Biochemist: Which surface does this nanobody cover on its target, a DUF309 domain-containing protein from a Leptospiraceae bacterium?

The target sequence is: MQGGDQSPIPRPSPFELERFARAINAQQFYEAHEILEEAWIALGRPRPSFVQGLVQLAAGLEQLKRNNTFGARTLTQRGLENCSLDPSGLPGPAYRFLQEMKEYAEAGFQGPYPEIRHETSSD

The starting nanobody is: QVQLVESGGGLVQAGGSLRLSCAVSGRTSDIVLMGWFRQAPGKEREFVATIGRSSDTTLYADSVKGRFTISRDTAKNMVFLQMNSLKIEDTALYYCAVRGVGTRLSATSPKGYAYWGQGTQVTVSS

A model of the two together, with the target as the first chain:
Amino acid sequence: MQGGDQSPIPRPSPFELERFARAINAQQFYEAHEILEEAWIALGRPRPSFVQGLVQLAAGLEQLKRNNTFGARTLTQRGLENCSLDPSGLPGPAYRFLQEMKEYAEAGFQGPYPEIRHETSSD
Amino acid sequence: QVQLVESGGGLVQAGGSLRLSCAVSGRTSDIVLMGWFRQAPGKEREFVATIGRSSDTTLYADSVKGRFTISRDTAKNMVFLQMNSLKIEDTALYYCAVRGVGTRLSATSPKGYAYWGQGTQVTVSS
Repeated sequence: MQGGDQSPIPRPSPFELERFARAINAQQFYEAHEILEEAWIALGRPRPSFVQGLVQLAAGLEQLKRNNTFGARTLTQRGLENCSLDPSGLPGPAYRFLQEMKEYAEAGFQGPYPEIRHETSSD
Repeated sequence: QVQLVESGGGLVQAGGSLRLSCAVSGRTSDIVLMGWFRQAPGKEREFVATIGRSSDTTLYADSVKGRFTISRDTAKNMVFLQMNSLKIEDTALYYCAVRGVGTRLSATSPKGYAYWGQGTQVTVSS
């Protein structure tokens, strides 16, 4: 019996997640990283957490933009692992972003940067 | 497909220790977390611990924190559970399981894990 007595999972605000998504889609990965790193710090730097995971994914894309594929791969894998601990609170677009990042890394970071795509209905 | 084989279970006195092993084979590229669950007779499977496939990201159930340690050997595709200070209530069939990113379920939910071993019995006696 789990009766809805699950401990709160630290989460960024919807506003912070929207700012993150805009920065990712503009390929401003350093800015995306900063947005959620500030949120992560304000939450007390929870480790592990999906917020830390999203910070790591943005950092991975920034490393890729700087031509550091080894760093990008390392950060992406860590980010995917942390996000997978409790993806239940992620909005649909953020969850699909995880799947796209995994596929992108498996393909050797080939093709256009992943984006956080909006749903056709409100998420 | 992925196959998991657990070993290391057995009978142990309360306060004792056991080390469980899980060999993971097959198509492992999609795995992001590897974990242990347990099921006592008449109860639902419950989460014990999980570890990242390639990092030391870990999560433990409150009931085992400080007593159990999950670890892995990436080169051998093995996952381990060191169980110390065992209690009678730790008696259960222990399962190894793995998951990818294909679900929104928490790492603590058995429904989020795609592949399972057959289990290894741990019995703790007084």

Structural biologist: It covers a patch of helices and loops, including target E81, S84 and L85 in one helical stretch and Y95, Q99 and K102 in another. All three of the binder's recognition loops, the CDRs, take part. Numbering runs sequentially along each chain and follows no antibody scheme. Every structure and outcome here is computed, with no experimental confirmation.

Biochemist: The first candidate is L33A in CDR1, where the binder's leucine rests against target S84 and L85. How does it fare?

Structural biologist: It is strongly disfavored by the calculation, so the starting design remains the running best. No reliable binding arrangement emerges. Alanine probably leaves too little nonpolar surface against target L85.

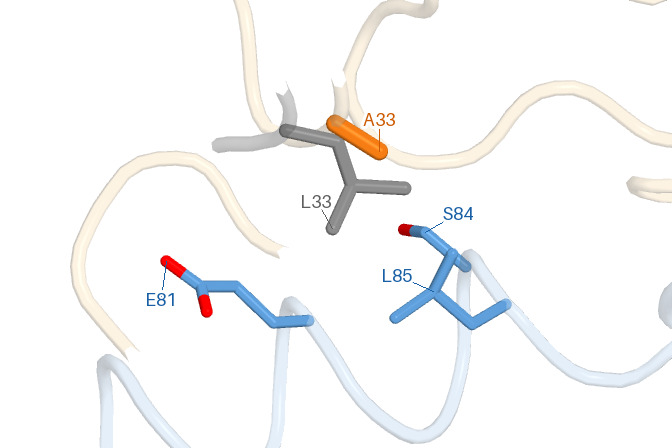
Binder L33A is shown with the old side chain in gray, the new one in orange, and target E81, S84 and L85 in blue. Throughout, dashed lines are the polar contacts of just the one model drawn; only those that persist from model to model count as bonds in the text.

Biochemist: In CDR3, binder R104 lies against target Y95. What does R104L do?

Structural biologist: The calculation heavily disfavors it and cannot place the binder with confidence. Leucine can pack against an aromatic ring, so arginine presumably offers something more, such as reach or positive charge.

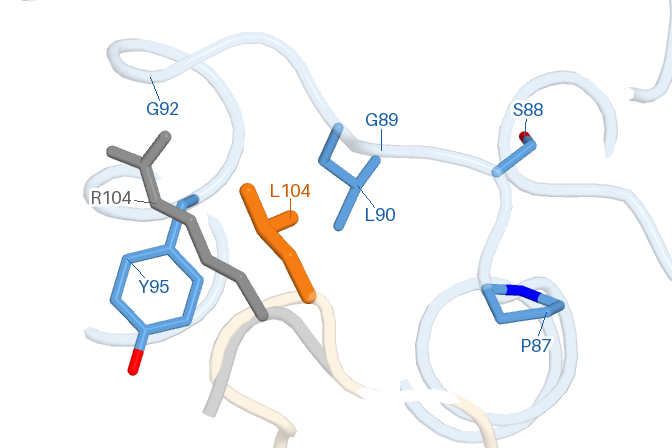
Binder R104L appears with target residues including P87, L90 and Y95.

Biochemist: And R104K, at that same contact with target Y95?

Structural biologist: It is neither favored nor disfavored, so arginine stays. Lysine also lies against Y95, and binder V101 gains contact with target L98. A long, positively charged side chain seems to suit this position.

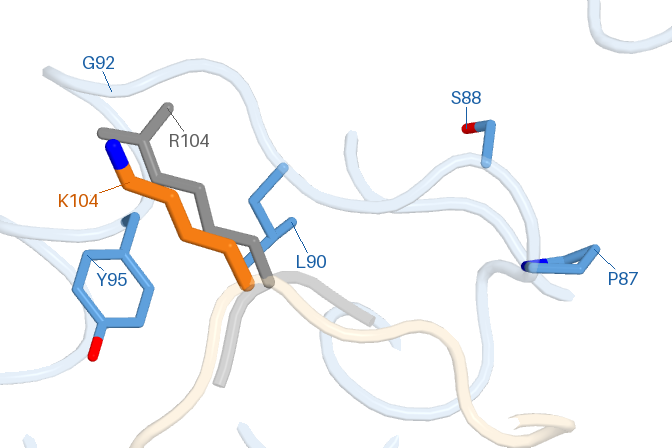
Binder R104K is drawn with target P87, S88, L90, G92 and Y95.

Biochemist: Binder G100 in CDR3 only grazes target S84. What about G100P?

Structural biologist: That replacement is disfavored, and the binder's placement becomes uncertain. Proline restricts the backbone and may prevent a loop shape that glycine allows.

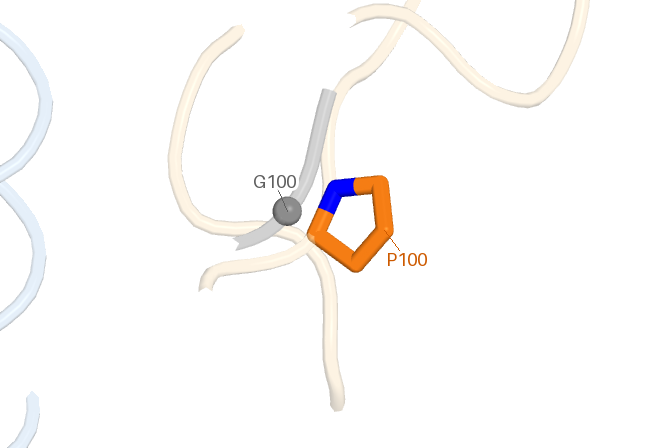
Binder G100P is shown with no target residue near enough to draw.

Biochemist: What happens with S29D in CDR1, where the serine brushes target K102 and E106?

Structural biologist: It comes out about level with the running best and is not kept. The aspartate finds no consistent partner, although binder V32 gains contact with target E81. Position 29 probably contributes little to the interface.

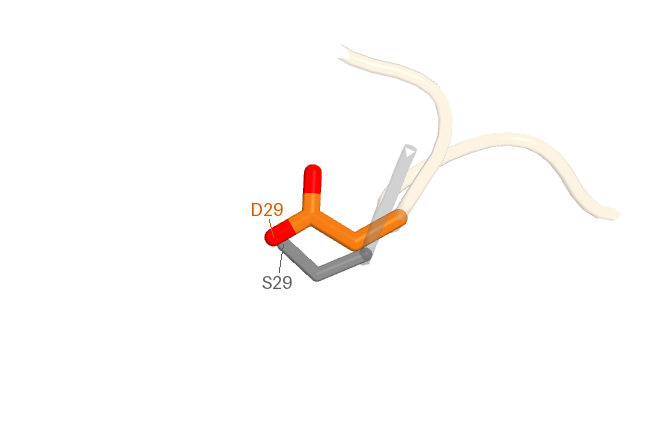
Binder S29D appears without any target residue close enough to include.

Biochemist: Binder S106 in CDR3 lightly touches the target loop at D86 and P87. How does S106G compare?

Structural biologist: It is favored by the calculation and becomes the running best. Glycine skims the target loop from D86 through G89. Elsewhere, binder S54 meets target Q77, binder L59 meets target L85, and binder R104 forms a salt bridge with target E119. Removing the side chain may let the surfaces settle together.

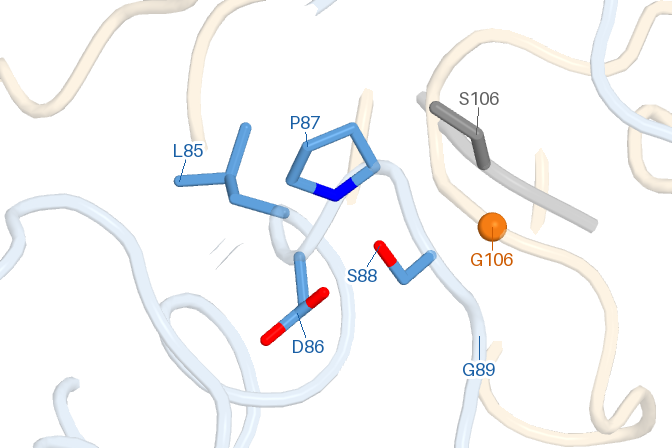
Binder S106G is shown beside target L85 through G89.

Biochemist: With S106G carried forward, take S55A in CDR2. The serine hydrogen-bonds to target E81 through both backbone and side chain.

Structural biologist: The calculation has no real preference, and serine stays. Alanine keeps no steady contact with the target, so the contacts do not explain the even result. Those hydrogen bonds may add little over bonds to water.

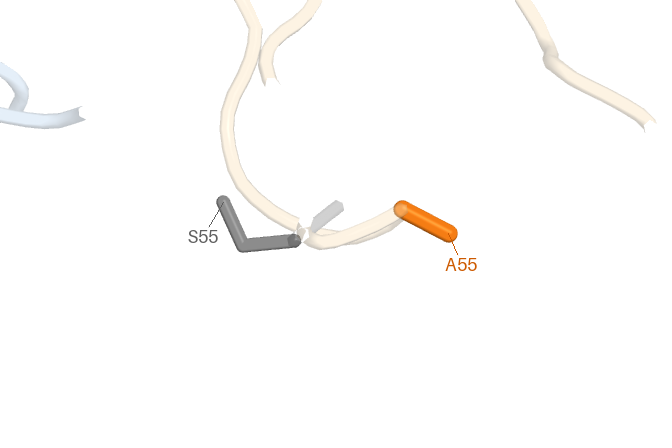
Binder S55A is shown with the old binder laid onto the new pose and no target residue near enough to draw.

Biochemist: In the running best, binder T103 in CDR3 makes only glancing contact with target L90 and Y95. What does T103G give?

Structural biologist: This candidate is favored, so the running best now carries S106G and T103G. The new glycine forms a backbone-to-backbone hydrogen bond with target L90. Binder framework residue D62 makes a similar bond with target D5, and binder T108 meets target Q6, while the salt bridge from binder R104 to target E119 is lost. Glycine plausibly lets the CDR3 backbone approach the target more closely.

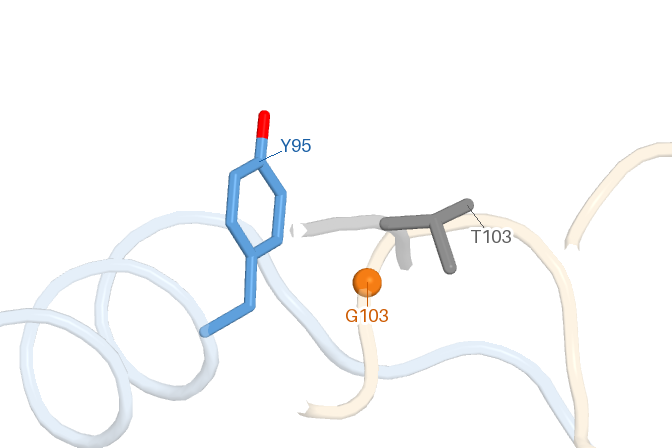
Binder T103G is drawn with target Y95.

Biochemist: Binder G106 skims target D86 through G89. How is G106Q received?

Structural biologist: It is strongly disfavored. The binder shifts, and glutamine just brushes target P87 and S88. Binder T57 and L59 lose contact with target P48, and L59 also loses target P87. The longer side chain probably pushes the surfaces out of alignment.

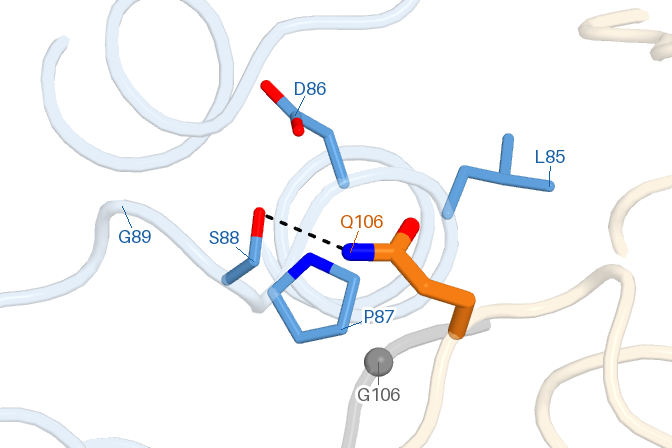
Binder G106Q appears alongside target L85 through G89.

Biochemist: The backbone of binder G102 in CDR3 now hydrogen-bonds to target S84. What about G102R?

Structural biologist: The calculation disfavors it. Arginine lacks that bond and only grazes target Y95 and Q99. Binder V101 gains contact with target L80, while binder V32 loses target E81. A side chain here may turn the backbone away from its partner.

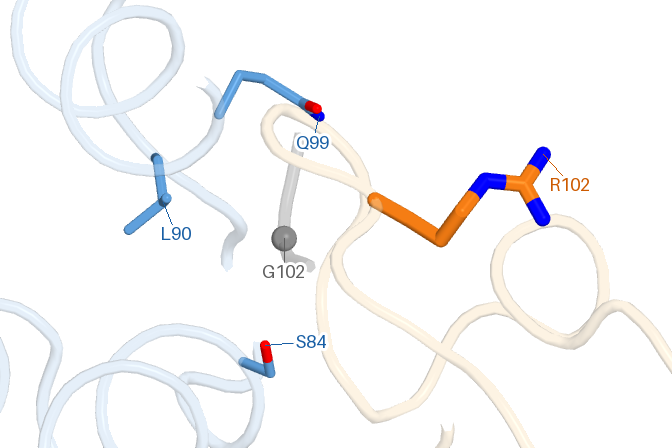
Binder G102R is shown with target S84, L90 and Q99.

Biochemist: Suppose the replacement is G106F, at the glycine lying lightly along target D86 through G89.

Structural biologist: That is disfavored by a wide margin, with no dependable pose to inspect. Taken with serine and glutamine, it suggests that there is little room beside this target loop.

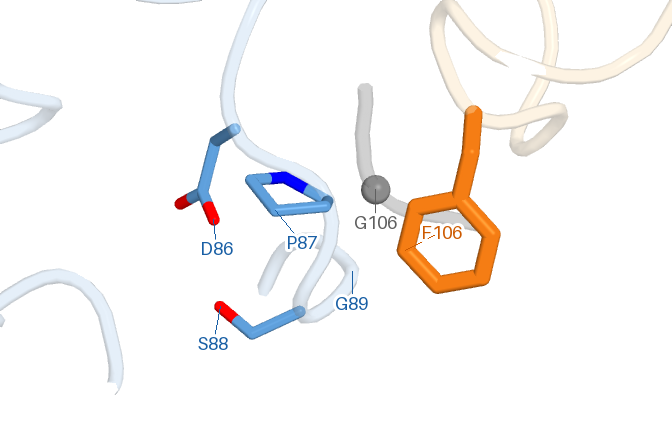
Binder G106F is drawn beside target D86 through G89.

Biochemist: Binder G103 shares a backbone hydrogen bond with target L90. How does G103L do?

Structural biologist: The calculation sharply disfavors it. Leucine loses that bond and makes only faint contact with target G89, L90 and Y95. The bond from binder G102 to target S84 also goes, so the bulk seems to disturb the neighboring backbone too.

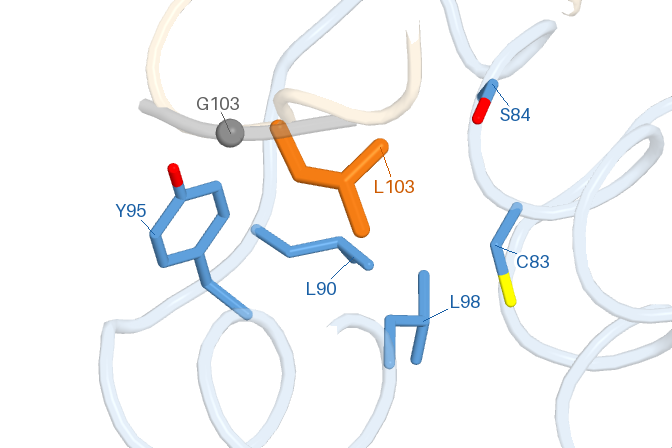
Binder G103L appears with target C83, S84, L90, Y95 and L98.

Biochemist: And G102T, where the glycine's backbone bonds to target S84?

Structural biologist: It is strongly disfavored. The bond disappears, and threonine hardly reaches target Y95. Size alone cannot be the explanation, since the larger arginine costs less. Threonine's branching next to the backbone may fit this turn especially poorly.

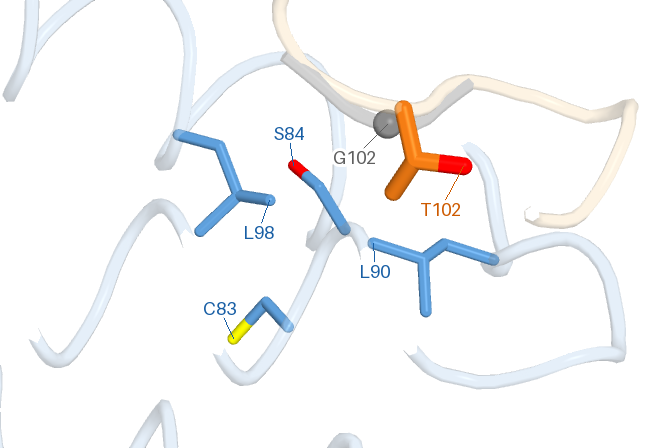
Binder G102T is shown with target C83, S84, L90 and L98.

Biochemist: In CDR2, binder G52 has slight contact with target E81 and L85. What comes of G52Y?

Structural biologist: This candidate is heavily disfavored, and its position on the target is unresolved. A tyrosine ring probably cannot fit where CDR2 approaches the target helix.

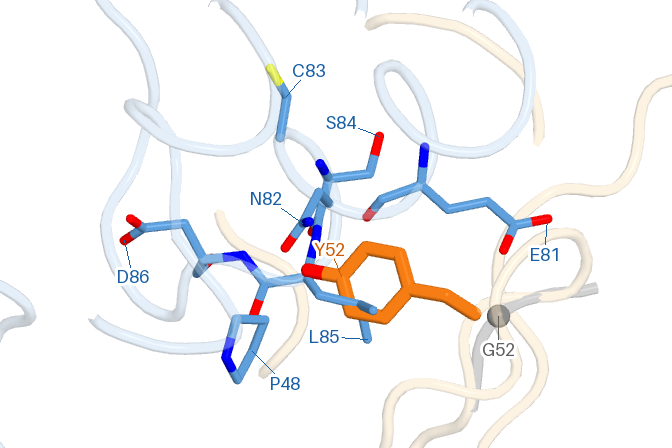
The G52Y variant is laid onto the earlier design's pose, with target P48 and E81 through D86 drawn.

Biochemist: Back at binder L33, which rests on target S84 and L85, what does L33R do?

Structural biologist: The calculation strongly disfavors it and offers no trustworthy pose. Although target E81 is nearby, burying a charge against target L85 is likely to be costly.

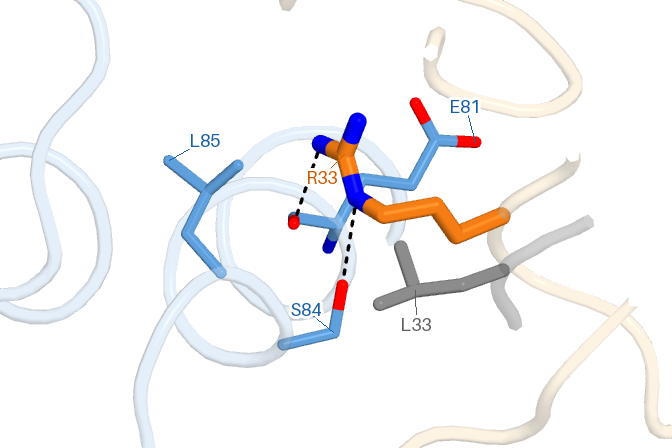
Binder L33R is drawn with target E81, S84 and L85.

Biochemist: How about G103S, at the glycine whose backbone pairs with target L90?

Structural biologist: It is disfavored, though less than leucine. Serine keeps the bond and lies against target Y95, and binder V101 gains target L80, so the contacts do not account for the drop. The backbone may adopt a shape that comes most easily to glycine.

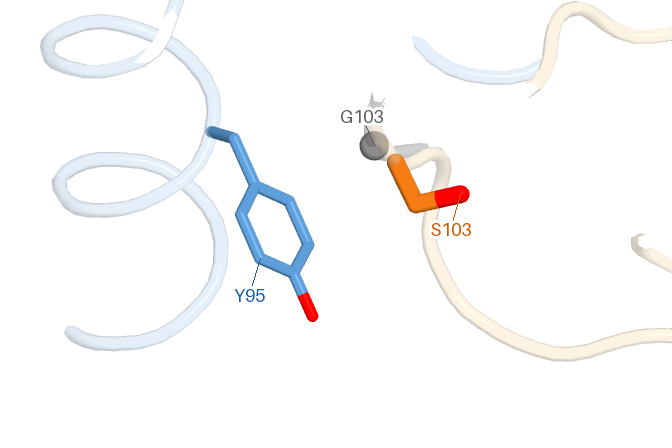
Binder G103S appears beside target Y95.

Biochemist: What of L33H, replacing the leucine against target S84 and L85?

Structural biologist: It is strongly disfavored by the calculation. Histidine retains both contacts and hydrogen-bonds to the backbone of target S84, as does binder R99, while binder T50 meets target L85. These gains leave the outcome unexplained. Together with alanine and arginine, the result suggests that leucine's nonpolar shape matters more than added polar bonds.

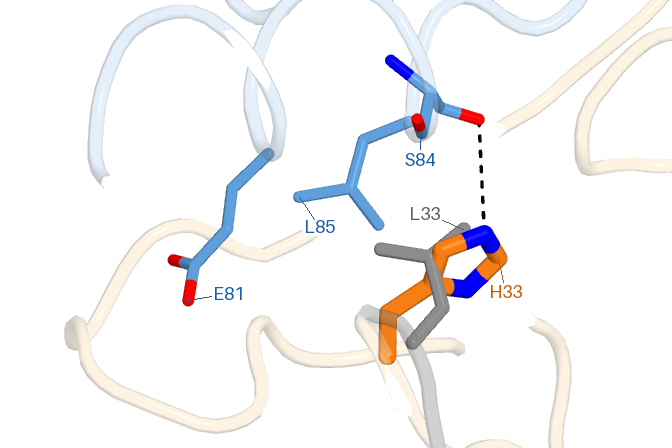
Binder L33H is shown with target E81, S84 and L85.

Biochemist: Which design is best overall?

Structural biologist: It is the one carrying T103G and S106G, which is strongly favored over the start and has a confidently predicted interface.

Its sequence is: QVQLVESGGGLVQAGGSLRLSCAVSGRTSDIVLMGWFRQAPGKEREFVATIGRSSDTTLYADSVKGRFTISRDTAKNMVFLQMNSLKIEDTALYYCAVRGVGGRLGATSPKGYAYWGQGTQVTVSS

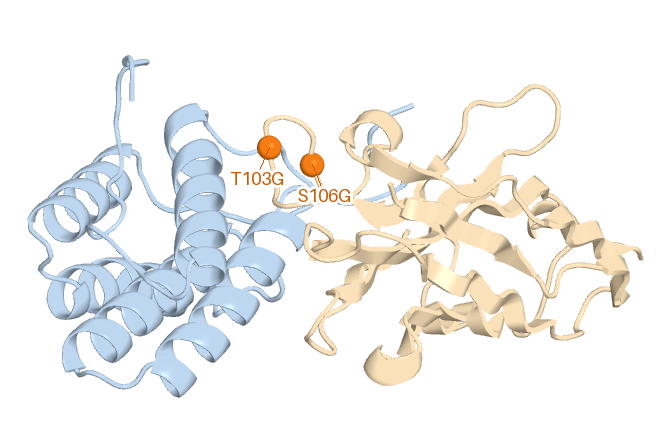
The whole final complex is shown with the target in pale blue, the binder in pale orange and the changed residues as orange spheres.

Biochemist: So what does this target want from a binder?

Structural biologist: The predictions favor nonpolar packing around target L85, supplied by binder L33, T57, L59 and A107, with leucine preferred over every alternative tried at 33. They also favor a CDR3 that approaches with its backbone: binder G102 bonds to target S84, binder G103 to target L90, and binder A107 to target D86. Binder V101 lies against target L98, Q99 and K102, while arginine or lysine suits binder position 104 beside target Y95. Binder S54 and S55 hydrogen-bond to target E81, although position 55 tolerates alanine.

The calculation favors keeping glycine at binder positions 102, 103 and 106, and avoiding tyrosine at 52, proline at 100, leucine at 104, and small or polar replacements at 33. On this surface, room for the backbone to fit closely appears to matter more than extra side-chain contacts.